# Substitutions in a nanobody against a DUF2237 protein

The target was a DUF2237 domain-containing protein from Chytriomycetaceae, possibly a single domain of it: MFSRRIIASLRAPTLPIRPPSKLTVNQHRYFALHRQSTMPNSHASTQLNVYGEPMSTCCTNPMTGFFRTGSCETDEVNDVGIHTVCVRITSAFLDHQKELGNDLKTPRKEFGFPGLKDGDRWCVCARRWKQSIDDGVVAKVILQSTHIKTLRVLGMSVQDLQQYSE

The starting nanobody was: QVQLVETGGGLVQAGGSLRLSCAASGNIFSRYHFGWYRQAPGKQRELVAAITDLGFASYADSVQGRFTISRDNAKNAVYLQMNSLTPEDTAVYFCNAYPPTAGIGSSGGQYWGQGTQVTVSS

Structure prediction before any mutation:
């Protein structure tokens, strides 16, 4: 006779990634730890990279990050652009982004933006990096310094990102 | 410089709808991220909806499924369609703009509108 469970589980389980609609476990930790921080240069230890480990510094010269801490830290309130991807900048990437209305070459002192050159590392808007990849302009990513929010925002796995790792 | 002007606020009954507009002036285009924020009396300002320079939208949990942010780069404008309004949505609504290069730890880099009042009566 049928000893196996009936096909009673007809509903597709949405729950593995039923993204709790909002936040993963790591993002809950992000909220809890980010609530108030005055620790100098400790932000990397409180926000997680794409591996779920404390995020490494992206670059301090130029000083990068939406918060200008050197790390690709983000929040849910101020960083609308989602500056979560630590990118090794190339001239091709800069030219491509400028052509598409994202001028990363010109200094903008009113925004504390230094202008970028080939070889710099910078915390780039996640969707702008993805745009460049989709257009065939590959700029490598430093995954240890790339915020875990990138995975959800771009719908990419760590394995997907590893193809672009430097 | 960039100036942002919100319009479309007003009084509406619960369950009703409003559409807010944010007109940007100056030399601002598709290169800016936009956010709609709101502040009720005695409350902290909160992010309601955001749209990136590439048009990707995100929403606060409290408005997900009821509000829709959109942008029209040709008109240099951003919109917030607010449906199924409740009294808890009563606030001053502000439009905000960043370029992708802006950071918070510098001498500036974001632009704010003056705000528009939304009042939802029972």
């Amino acid at each position: 006779m049928f000893s196996r469970r009936i096909i009673a589980s007809l509903r597709a389980p949405t729950l593995p990634i039923r993204p709790p609609s909002k936040l993963t476990v790591n993002q809950h930790r992000y909220f809890a730890l980010h609530r108030q921080s005055t620790m100098p240069n400790s932000h990397a230890s409180t926000q997680l990279n794409v591996y779920g480990e404390p995020m490494s510094t992206c670059c301090t010269n130029p000083m990068t990050g939406f918060f200008r801490t050197g790390s690709c830290e983000t929040d849910e309130v101020n960083d609308v652009g989602i500056h979560t991807v630590c990118v090794r900048i190339t001239s091709a990437f800069l030219d491509h982004q400028k052509e598409l209305g994202n001028d990363l070459k010109t200094p903008r002192k009113e925004f504390g933006f230094p202008g970028l050159k080939d070889g710099d590392r910078w915390c780039v808007c996640a969707r702008r990096w993805k745009q460049s990849i989709d257009d065939g302009v590959v700029a490598k990513v430093i995954l240890q310094s790339t915020h875990i929010k990138t995975l959800r925002v771009l719908g990419m796995s760590v394995q997907d990102l590893q193809q672009y790792s430097e | 410089q960039v100036q942002l002007v919100e319009t479309g606020g007003g009084l509406v009954q619960a369950g009703g709808s409003l559409r807010l507009s944010c007109a940007a002036s100056g030399n601002i285009f598709s290169r800016y991220h936009f956010g709609w924020y709101r502040q009720a009396p005695g409350k902290q300002r909160e992010l309601v909806a955001a749209i990136t320079d590439l048009g990707f939208a995100s929403y606060a949990d409290s408005v997900q499924g009821r509000f829709t942010i959109s942008r029209d780069n040709a008109k240099n404008a951003v919109y917030l369609q607010m449906n199924s309004l409740t009294p808890e949505d009563t606030a001053v609504y502000f439009c905000n703009a960043y370029p992708p290069t802006a950071g918070i730890g510098s001498s500036g880099g974001q632009y704010w509108g003056q705000g528009t009042q939304v009042t939802v009566s029972s």

The site combined target loops, which presented F66, F67, V77, V80, F111 and F113, with a helical patch bearing R127 and R128. In the starting model, the binder's CDR3 lay against the phenylalanines, its CDR2 met the arginines, and residues from all three CDRs gathered around target V80. Numbering runs sequentially along each chain and follows no antibody scheme. Every structure and binding outcome here was predicted by computation, and none was measured.

## CDR2 and the edge of CDR3

Round 1 changed L to V at position 54 in CDR2, and the variant was predicted to bind far more weakly than the start. Binder L54 had rested against target R127, R128 and Q131, whose long side chains offer nonpolar surface beneath their polar tips. With valine, no reliable binding arrangement emerged. The shorter branch may have been unable to reach that surface, and leucine stayed.

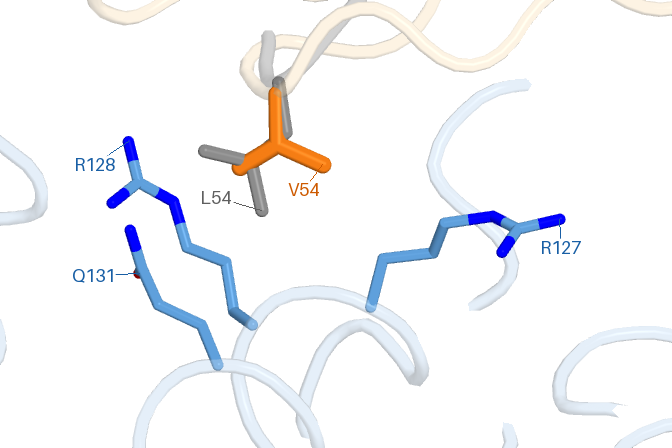
L to V at binder position 54 beside target R127, R128 and Q131, with the old side chain gray, the new one orange and target residues blue. These views use one predicted model apiece and draw its polar contacts as dashes; some don't hold up in repeat predictions, and the text doesn't count them.

In round 2, G to R at position 109 in CDR3 came out far behind in the prediction. The glycine had only grazed target E110 and F111, and the arginine variant could not be placed with confidence. Although arginine can pair with glutamate, this part of the loop may have needed glycine's small size or backbone freedom. The start remained the running best.

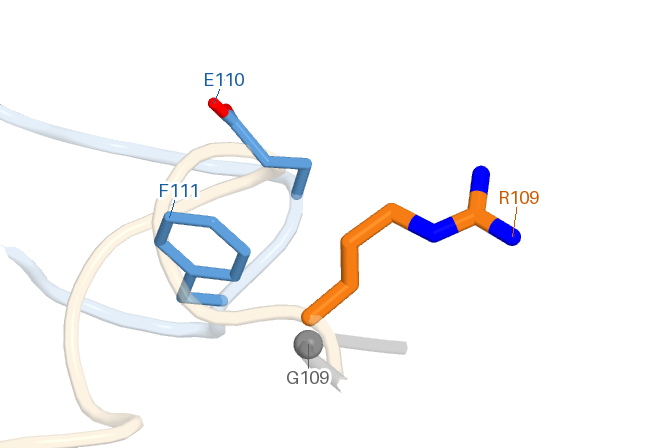
G to R at binder position 109, with target E110 and F111.

Round 3, I to T at position 51 in CDR2, was predicted to stabilize the complex and became the running best. Both residues made only glancing contact with target V80, so the contacts did not explain the gain. The binder shifted on the target, suggesting an indirect effect of the smaller, more polar side chain.

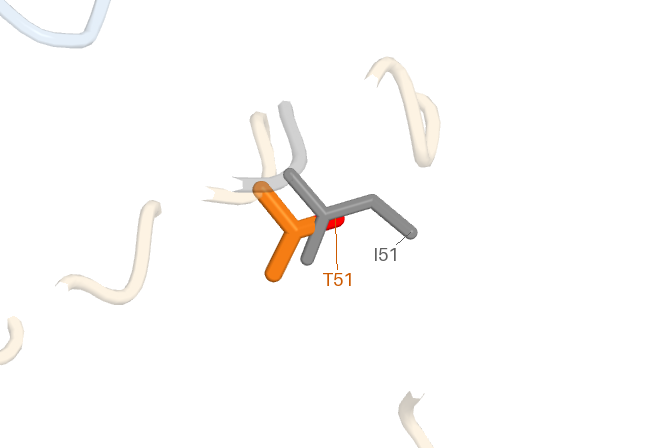
I to T at binder position 51.

On that T51 design, round 4 tried S to R at position 107 in CDR3, which left predicted binding about the same. Serine had brushed target E110. The pose moved, and arginine found no lasting partner despite its complementary charge. The substitution was not kept.

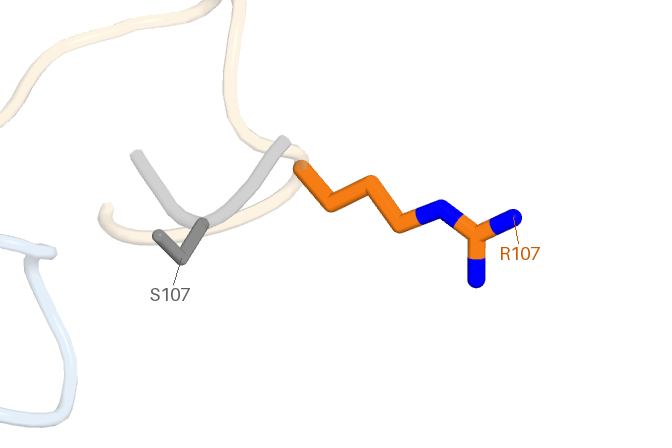
S to R at binder position 107.

## CDR2 around target V80

Round 5 substituted T to S at position 52 and was predicted to be severely damaging. Either residue only skimmed target V80, but the binder shifted and its L54 lost contact with target Q131. Threonine's methyl group may have helped position CDR2 among the neighbours it had in this design. The running best kept T52.

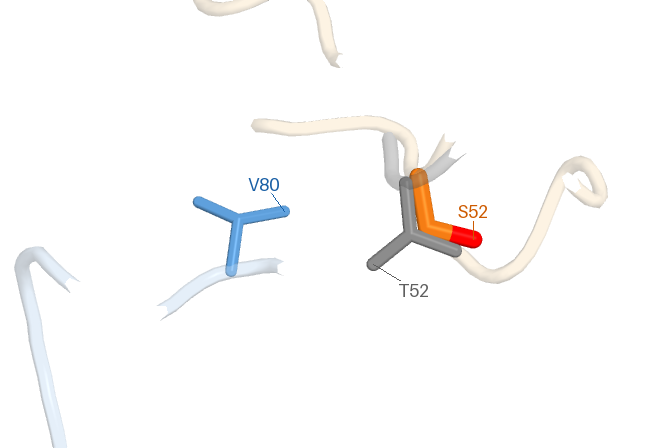
T to S at binder position 52, with target V80.

With A to K at position 50, round 6 was predicted to destabilize the complex greatly and was set aside. Alanine had sat against target V80, whereas the lysine variant had no dependable placement. A long, charged side chain was probably a poor match for this close, nonpolar contact.

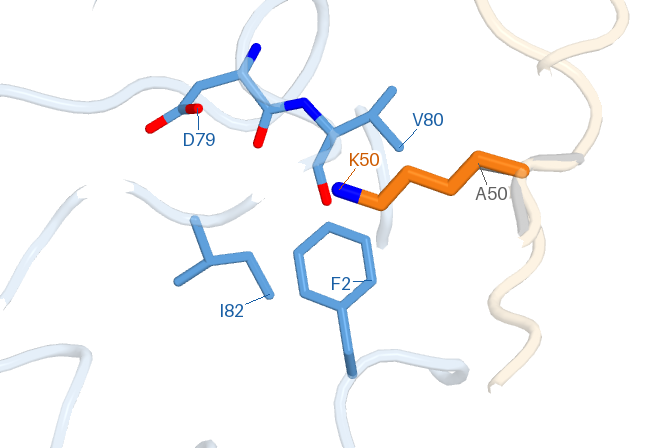
A to K at binder position 50, with target F2, D79, V80 and I82.

## CDR3 against target F111 and F113

Round 7 introduced T to Y at position 101, and the design was predicted to bind more tightly. The residue kept its backbone hydrogen bond to target R68 and its contact with F113, while the ring also reached target R108 and F111 in an adjusted pose. An aromatic face suits both phenylalanine and the flat end of arginine, which plausibly accounted for the gain. Y101 joined T51 in the running best.

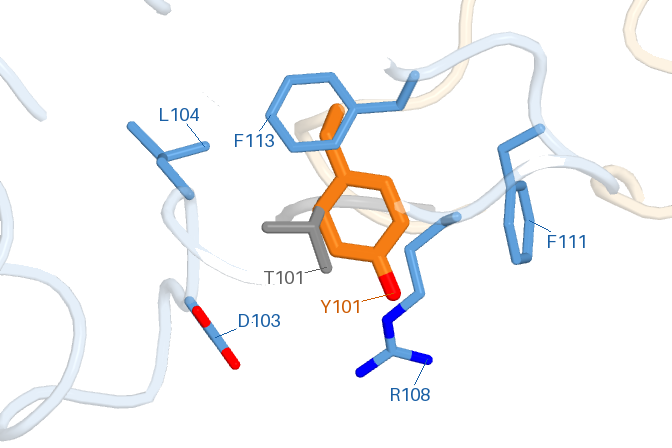
T to Y at binder position 101, with target D103, L104, R108, F111 and F113.

In round 8, Y to W at position 101 came out behind in the prediction. Tryptophan preserved the backbone bond to target R68 and touched the same R108, F111 and F113, so the contacts gave no clear cause. The pose shifted, perhaps to accommodate the bulkier ring. Tyrosine was retained.

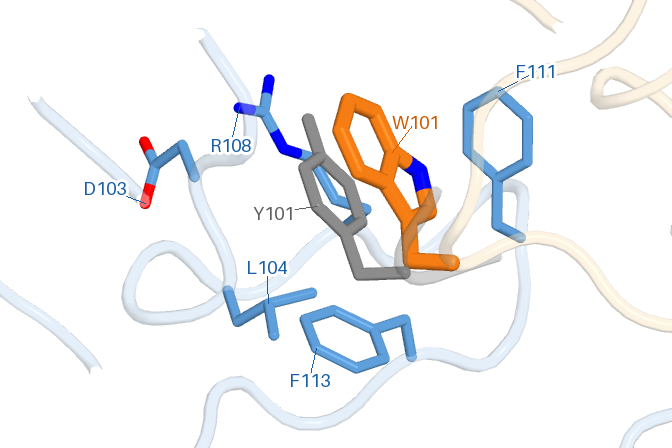
Y to W at binder position 101, with target D103, L104, R108, F111 and F113.

Round 9 combined G to V at position 105, S to Y at position 106 and S to L at position 107, and the variant was predicted to bind more weakly. Binder S106 had lain against target F111 and hydrogen-bonded to its backbone, S107 had grazed target E110, and G105 had no regular partner. After the binder shifted, none of the three larger residues held a steady contact. Losing the S106 bond was a plausible cause, but could not be separated from a change in loop shape. All three were dropped.

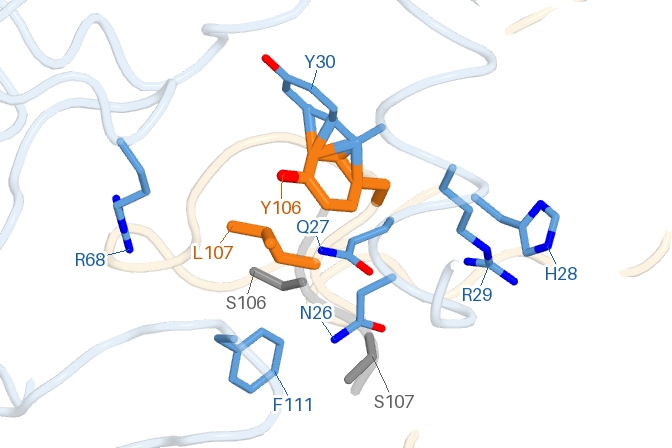
S to Y at binder position 106 and S to L at 107, with target N26 through Y30, R68 and F111.

Round 10, Y to L at position 101, was predicted to be damaging. Leucine kept the backbone bond to target R68 and the contact with F113, but no longer reached R108 or F111. As the pose moved, binder Y98 also lost its hydrogen bonds to the backbones of target N78 and V80, along with its packing against V80. Hydrophobicity alone seemed unable to replace the ring, and Y101 stayed.

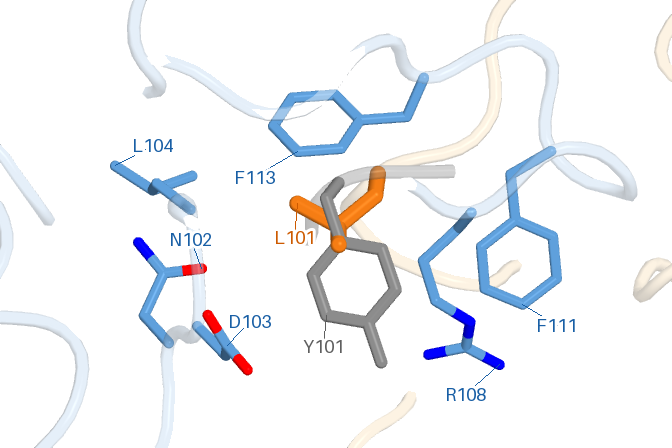
Y to L at binder position 101, with target N102, D103, L104, R108, F111 and F113.

## Contacts across the three CDRs

Round 11 made Y to K at position 32, F to A at position 34 and F to I at position 56, which together came out far behind in the prediction. In CDR1, Y32 and F34 had lightly touched target F111 and V80, respectively, while CDR2's F56 had leaned on target R127. The variant yielded no trustworthy pose and was discarded. Removing three rings may have cost both interface packing and internal support, with no single substitution identifiable as the cause.

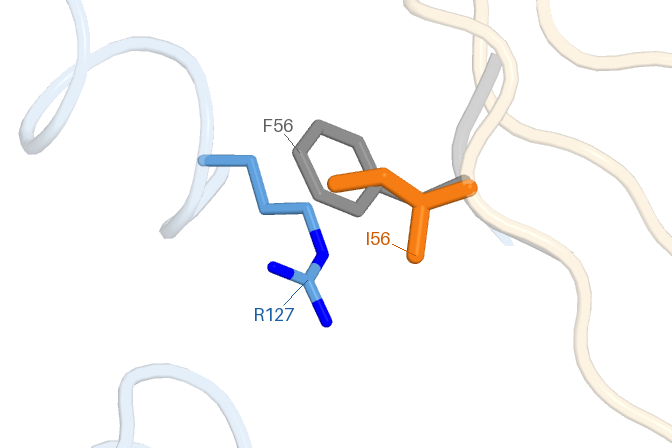
F to I at binder position 56, with target R127.

In round 12, I to L at position 104 in CDR3 was predicted to be tolerated, without a clear gain. Despite a shift in pose, both isomers nestled against target F66, F67 and N78 and formed a backbone-to-backbone hydrogen bond with F66. The patch appeared to accept either branching pattern. The running best kept I104.

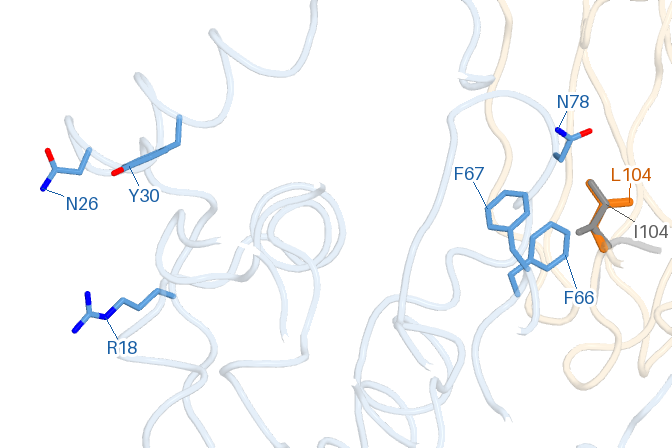
I to L at binder position 104, with target R18, N26, Y30, F66, F67 and N78.

Round 13 repeated S to R at position 107, now alongside Y101, and came out roughly level in the prediction. Again the binder shifted, and serine's faint contact with target E110 gave way to no persistent contact. Serine remained.

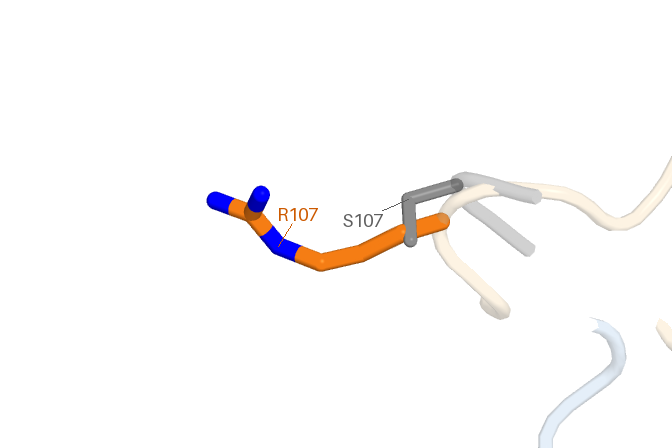
S to R at binder position 107.

Round 14 brought together H to N at position 33, T to S at position 52 and F to Y at position 56, and the set was predicted to be advantageous. The binder adopted a different pose. In CDR1, H33 had pressed against target V80 and G81, whereas N33 only skimmed V80. In CDR2, S52 now sat against that valine, which T52 had merely grazed. Binder Y56 preserved the ring contact with target R127, added a hydrogen bond to it and reached target F2.

Tyrosine's hydroxyl offered a plausible benefit, but no variant isolated it. Serine at position 52 had been strongly disfavored alone in round 5, so its effect probably depended on the surrounding residues and pose. All three substitutions entered the running best.

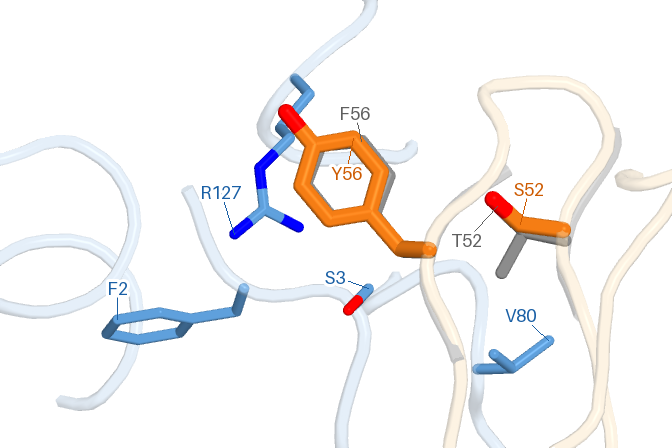
F to Y at binder position 56 and T to S at 52, with target F2, S3, V80 and R127.

Round 15 changed Y to E at position 32, S to V at position 58 and P to L at position 100, and the variant was predicted to bind far more weakly. Binder Y32 had hydrogen-bonded to target R108. Binder S58 had bonded to the backbone of target V77 while touching V77 and V80, and the backbone of binder P100 had bonded to target H83. No convincing arrangement was found for the variant, and it was dropped. Losing two hydroxyls and proline's rigidity may have unsettled all three CDRs, though the individual effects were unknown.

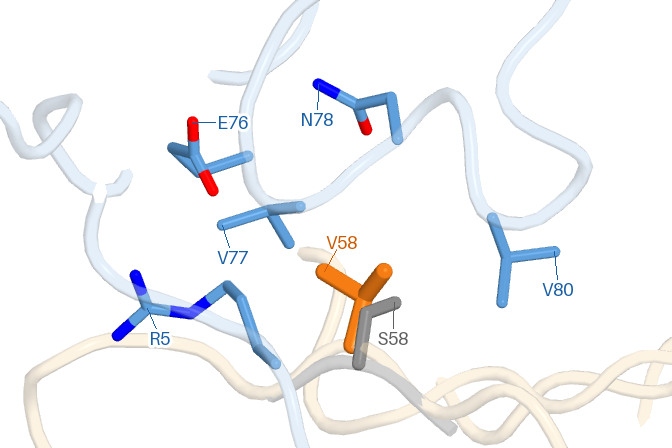
S to V at binder position 58, with target R5, E76, V77, N78 and V80.

## The whole interface

The best design overall came from round 14 and was predicted to bind far more tightly than the start, with a confidently modelled interface. It carried the new residues N33, T51, S52, Y56 and Y101.

Its sequence was: QVQLVETGGGLVQAGGSLRLSCAASGNIFSRYNFGWYRQAPGKQRELVAATSDLGYASYADSVQGRFTISRDNAKNAVYLQMNSLTPEDTAVYFCNAYPPYAGIGSSGGQYWGQGTQVTVSS

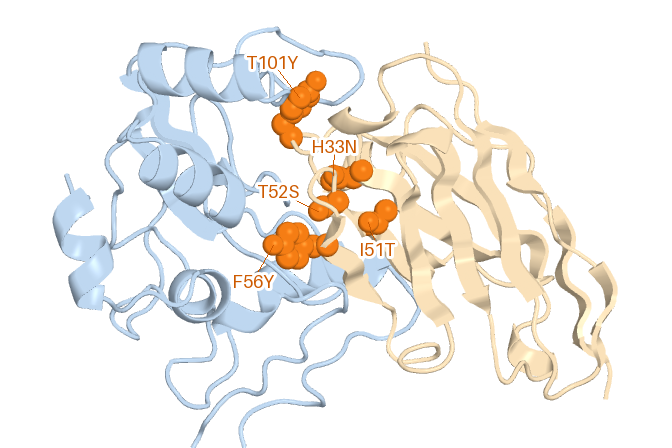
The final complex, with the target pale blue, the binder pale orange and side chains that differ from the start as orange spheres.

Against the target's aromatic loops, the predictions favored a CDR3 held by backbone hydrogen bonds at binder positions 100, 101 and 104. Tyrosine suited position 101 better than threonine, leucine or tryptophan, while position 104 accepted either isoleucine or leucine. At the helical patch, the favored binder had leucine at 54, tyrosine at 56 and a salt bridge from D53 to target R128, although D53 was never varied. Small binder residues at 50, 52 and 58 surrounded target V80, and threonine was preferred to isoleucine at 51.

The predictions argued against shortening binder L54, placing long, positively charged residues at 50 or 109, or introducing S52 alone, and arginine at 107 offered nothing. They also favored keeping the hydrogen-bonding Y32, S58 and S106, though that evidence came only from grouped substitutions.